Interviewer: What surface of the target does the binder cover?

Designer: A patch of strands, helices and loops on a NifB/NifX family molybdenum-iron cluster-binding protein, where hydrophobic side chains lie among charged ones. All structures here, and every gain or loss in binding, are computed, with no measurement to confirm them.

Interviewer: The target sequence is: MKLAISSPNGRTISGHAGKCPGYLLYELDHCEVKSKTHCRLNSDQLLCNLQGSLSQHPEHPLSGIKLLITHEMGNALHDKLNHDGIRVLMTDLADPDEAVSKVIKILQT

The starting design, a helical minibinder of 67 residues, is: SLEKKLDIFINFLESILRGPEGEEAYREFYRKFLRRFFDSDEESRRALLGEYKPPEEVEEFLRALSQ

Predicted structure:
């Protein structure tokens, strides 16, 4: 399972997902973190600038995520992601690894 | 599947927050509640639930989050 966390600096959870230029990508395999990478989005790749749903852009760096964790998100983007089968968690946690640890705890039940 | 467990958890939270009016108002409550529920400890989560009794699968999620 792939998930993304809004993180412009690559170290903390922050920003508004629609305009966020950087994400941490986590790949989970059997409830373990297989990889963690920081990706940057070009202006036309910002989620607020995409036409249609994310699944309609297989070349997008966030293509294939099932979960997006962010500090803030607008209603229109939230709806688009949900209709595309992407769940959203909003958090005040600063540590992305802590947020992923909580997700893993849910997945392990 | 792992995706199914996330769906069960998030759908449960949405079912608690189902409002009678305005899709926008419901979404604002959903976002605020989920943020506090996910970030909270077990005692705070139980207080947010009040007297609502979650399904068995969700009870397991709540216990796992408290470890």

What happens in the first step, L to Y at position 6?

Designer: The calculation disfavors it. Binder L6, in helix 1, rests against target M1 and L107. Tyrosine yields no reliable binding pose, perhaps because its ring is too bulky there.

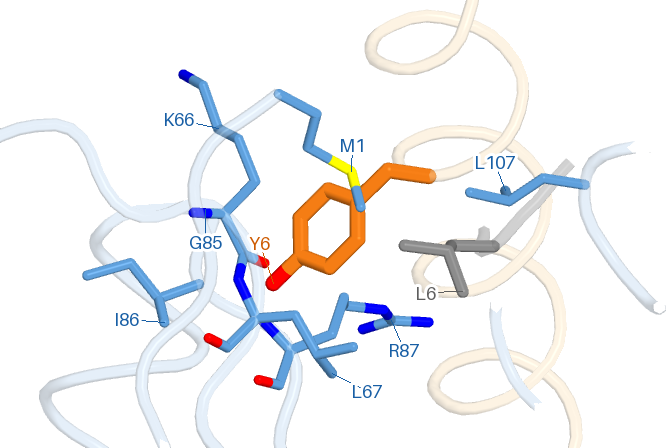
L to Y at position 6 near target M1, R87 and L107, with the old side chain gray, the new one orange and target residues blue. Only one of the repeated predictions is pictured each time, with dashes for its possible hydrogen bonds; some don't hold up in repeat predictions, and the text doesn't count them.

Interviewer: And D to L at position 39, in helix 2?

Designer: That is disfavored. Although the aspartate sits near the like-charged target D92, it hydrogen-bonds to target T91 and the D92 backbone. Leucine cannot make those side-chain bonds, which may be why its pose is uncertain.

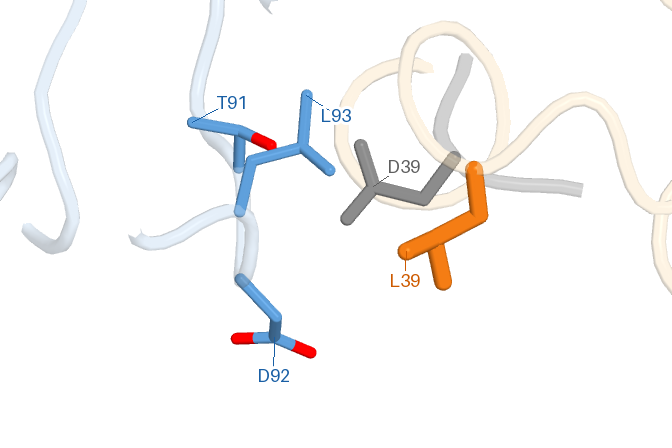
D to L at position 39, with target T91, D92 and L93.

Interviewer: What about N to R at position 11?

Designer: The calculation goes against it. The asparagine, in helix 1, hydrogen-bonds to target R87. Arginine would bring two positive charges together, a likely reason no dependable pose emerges.

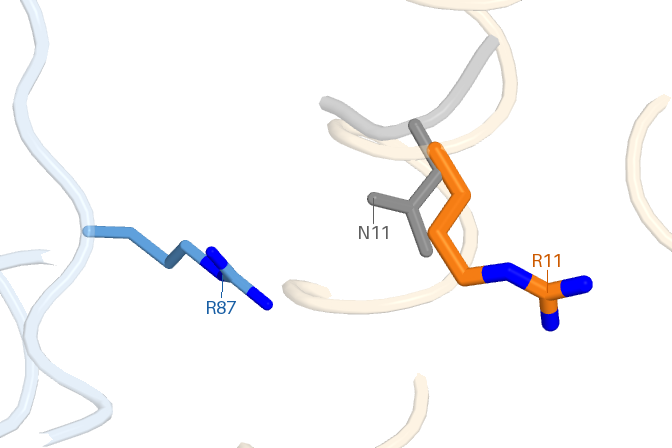
N to R at position 11, with target R87.

Interviewer: Next door, I to P at position 10?

Designer: Also disfavored. The isoleucine lies against target R87 and L89, while the proline variant has no clear placement. Proline lacks a backbone NH and probably distorts helix 1.

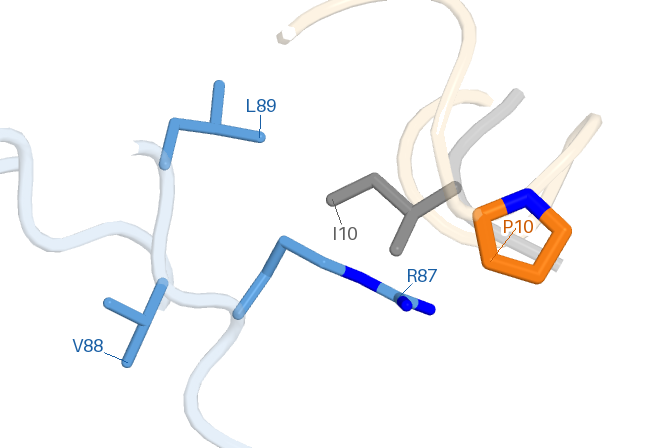
I to P at position 10, with target R87, V88 and L89.

Interviewer: How does E to Y at position 14 fare?

Designer: It is disfavored, and its pose is unresolved. This helix 1 glutamate only grazes target R87, so contacts explain little, though its negative charge may help.

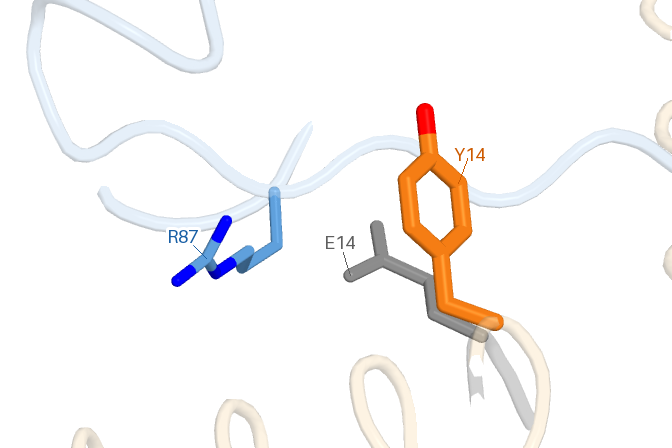
E to Y at position 14, with target R87.

Interviewer: And F to V at position 9?

Designer: The calculation prefers the original. The helix 1 phenylalanine leans on target I106. Valine may be too short to reach, and the binder finds no settled position.

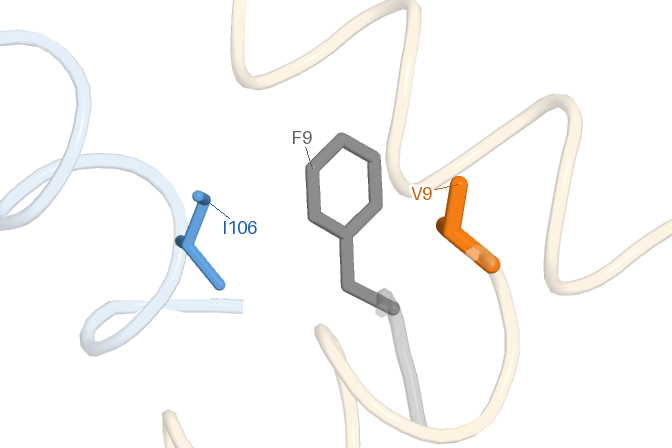
F to V at position 9, with target I106.

Interviewer: What does Y to H at position 30 do?

Designer: This swap is favored, giving a new best design so far. The helix 2 tyrosine has no lasting target contact, whereas histidine nestles against target L89 and M90 and hydrogen-bonds to the M90 backbone. Its smaller polar ring seems to suit that strand. The pose shifts too: binder R27 gains a salt bridge to target E72, while binder L6 trades target M1 and L107 for R87.

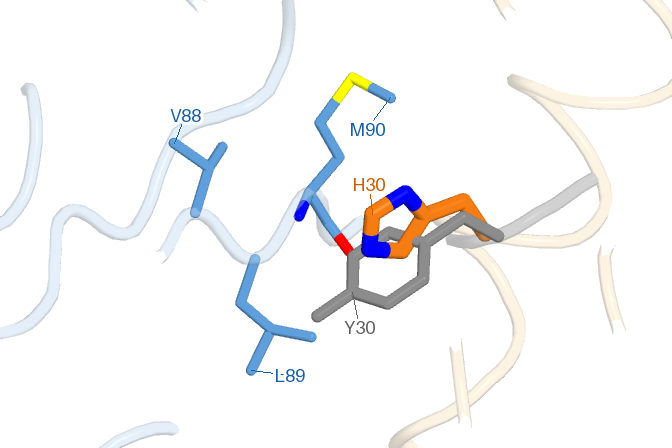
Y to H at position 30, with target V88, L89 and M90.

Interviewer: Building on that, E to M at position 60?

Designer: It is disfavored, with no trustworthy pose. The helix 4 glutamate merely brushes target T109, so contacts leave this unexplained.

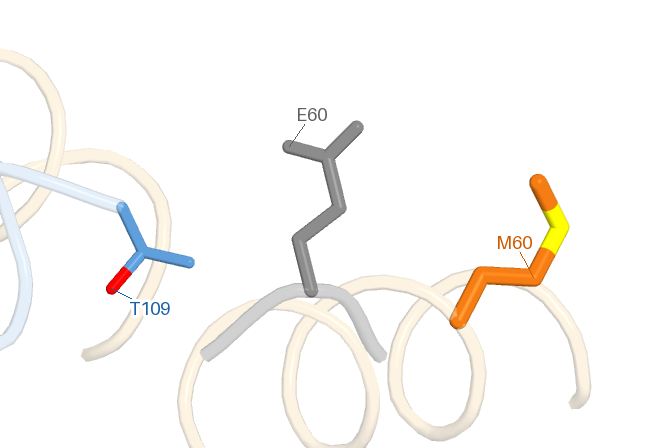
E to M at position 60, with target T109.

Interviewer: What about F to T at position 9, L to N at 34, E to Q at 57 and F to T at 61 together?

Designer: The calculation strongly disfavors them. Binder F9 and F61 meet target I106, and binder L34 covers target L89, L93, A99 and K102. Binder E57 hardly reaches the target. Making three hydrophobic side chains polar plausibly explains the lack of a firm pose, but no single swap can be blamed.

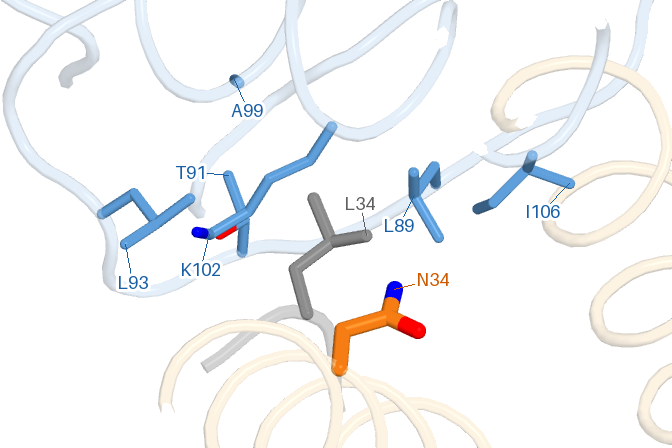
L to N at position 34, with target L89, L93, A99 and K102.

Interviewer: And N to D at position 11, F to M at 38, S to G at 44 and P to K at 55?

Designer: Strongly favored, and all four enter the best design so far. Aspartate turns the hydrogen bond with target R87 into a salt bridge. In helix 2, the flexible methionine keeps the phenylalanine's contact with target K102 but exchanges K105 and I106 for L93. Positions 44 and 55, in helices 3 and 4, make no sustained target contact before or after. The charge pairing looks helpful, but the credit belongs to the group.

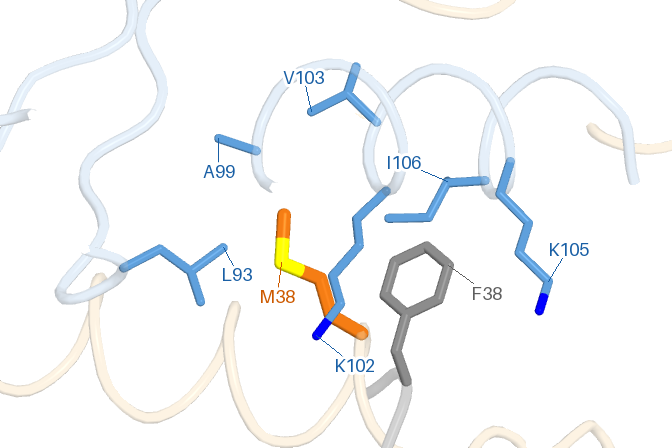
F to M at position 38, with target L93, K102, K105 and I106.

Interviewer: How about L to E at position 2?

Designer: The calculation is about indifferent, so leucine stays. At this tip of helix 1, glutamate keeps contact with target C31 and L107 but loses M1 and L28. Gains elsewhere, including a salt bridge from binder R31 to target E72, may compensate.

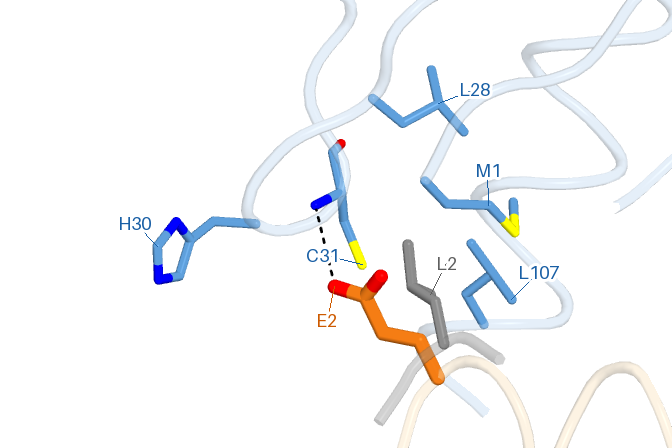
L to E at position 2, with target M1, L28, C31 and L107.

Interviewer: Then L to W at position 6, R to M at 27, R to N at 31 and L to S at 65?

Designer: That set is heavily disfavored and cannot be placed with confidence. Tryptophan may crowd the spot binder L6 fills among target K66, L67, R87 and L107. The replaced helix 2 arginines supply a salt bridge to target E72 and a hydrogen bond to the target H71 backbone, while binder L65 is peripheral. Their separate effects are unknown.

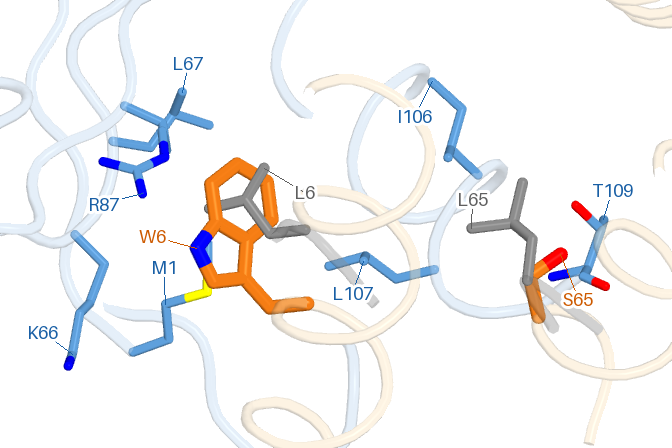
L to W at position 6 and L to S at 65, with target K66, L67, R87, L107 and T109.

Interviewer: What of D to G at position 11?

Designer: The calculation disfavors it, so aspartate stays. Glycine gives up the salt bridge to target R87 and may loosen the helix. A new bridge from binder R18 to target D79 apparently does not make up for that.

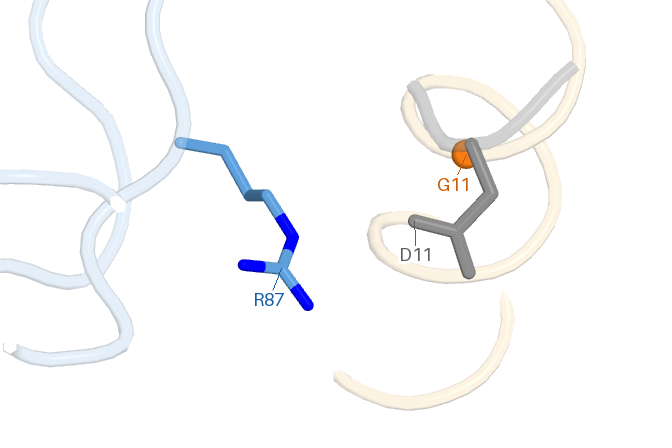
D to G at position 11, with target R87.

Interviewer: And I to V at position 10, Y to F at 26, K to V at 53 and P to S at 54?

Designer: They are neither favored nor disfavored, and none is kept. Valine still meets target R87 and L89, suggesting a smaller hydrophobic side chain suffices. Phenylalanine loses the tyrosine's contact with target H78, and loop positions 53 and 54 form no stable target contact either way.

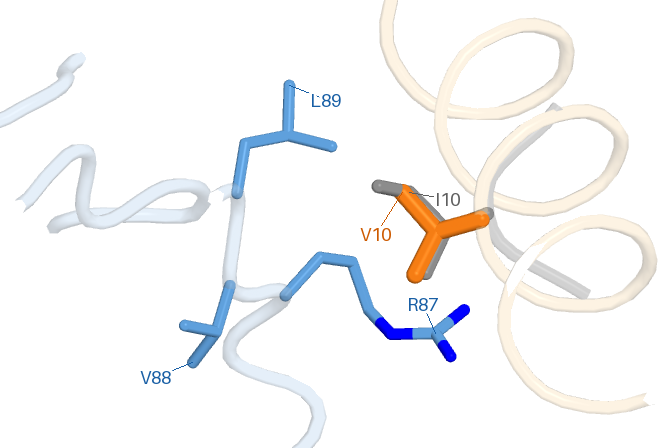
I to V at position 10, with target R87, V88 and L89.

Interviewer: What about F to L at position 37?

Designer: The calculation favors it, making this the best design so far. The helix 2 phenylalanine presses on target I106, which leucine only skims. However, binder F9 gains target L89 and L107, and binder R27 hydrogen-bonds to target N75, though binder E14 loses a salt bridge to target R87. The smaller side chain may let its neighbors settle better.

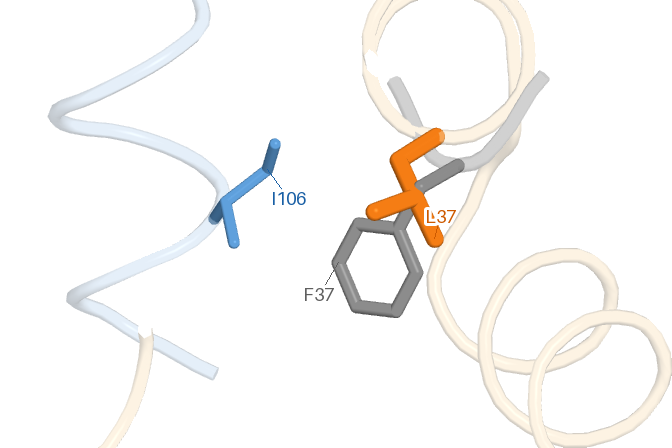
F to L at position 37, with target I106.

Interviewer: And E to N at position 3, L to M at 6, R to Q at 35 and L to K at 65?

Designer: They are disfavored by a wide margin, with no credible pose. The swaps alter binder E3 against target M1 and K66, binder L6 against target L67 and L107, and the outlying binder L65. They also remove the salt bridge from binder R35 to target D92. Which matters most is unclear.

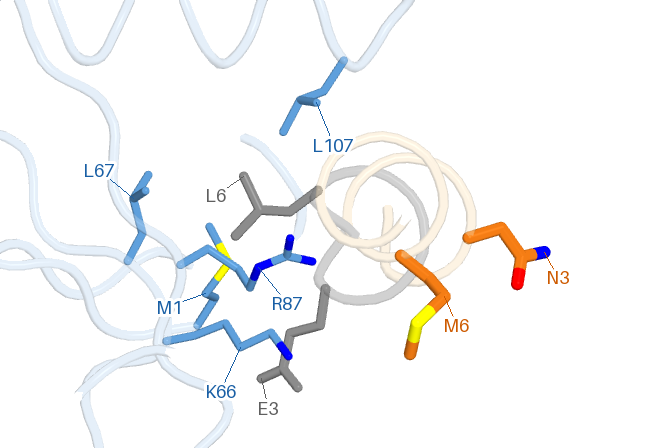
L to M at position 6 and E to N at 3, with target M1, K66, L67 and L107.

Interviewer: Which design is best overall?

Designer: The one carrying D11, H30, L37, M38, G44 and K55, which the calculation favors far above the start: SLEKKLDIFIDFLESILRGPEGEEAYREFHRKFLRRLMDSDEEGRRALLGEYKPKEEVEEFLRALSQ

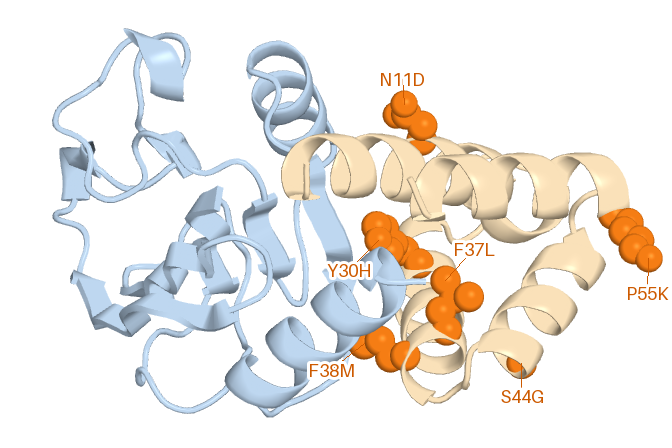
The final complex, target pale blue and binder pale orange, with side chains that differ from the start as orange spheres.

Interviewer: So what does this target want from a binder?

Designer: The predictions favor a hydrophobic center, with binder L6, F9, I10 and L34 covering target L67, L89, I106 and L107. They favor histidine at 30, reaching the target M90 backbone, and leucine over phenylalanine at 37. Around that center, the preferred design pairs opposite charges: binder D7 and D11 with target R87, binder R27 and R31 with target E72, binder R35 with target D92, and binder D39 with target K102.

Positions 2 and 10 appear to allow some variation. The predictions argue against a bulky ring at 6, a small side chain at 9, proline at 10, arginine or glycine at 11, leucine at 39, and turning the hydrophobic center polar.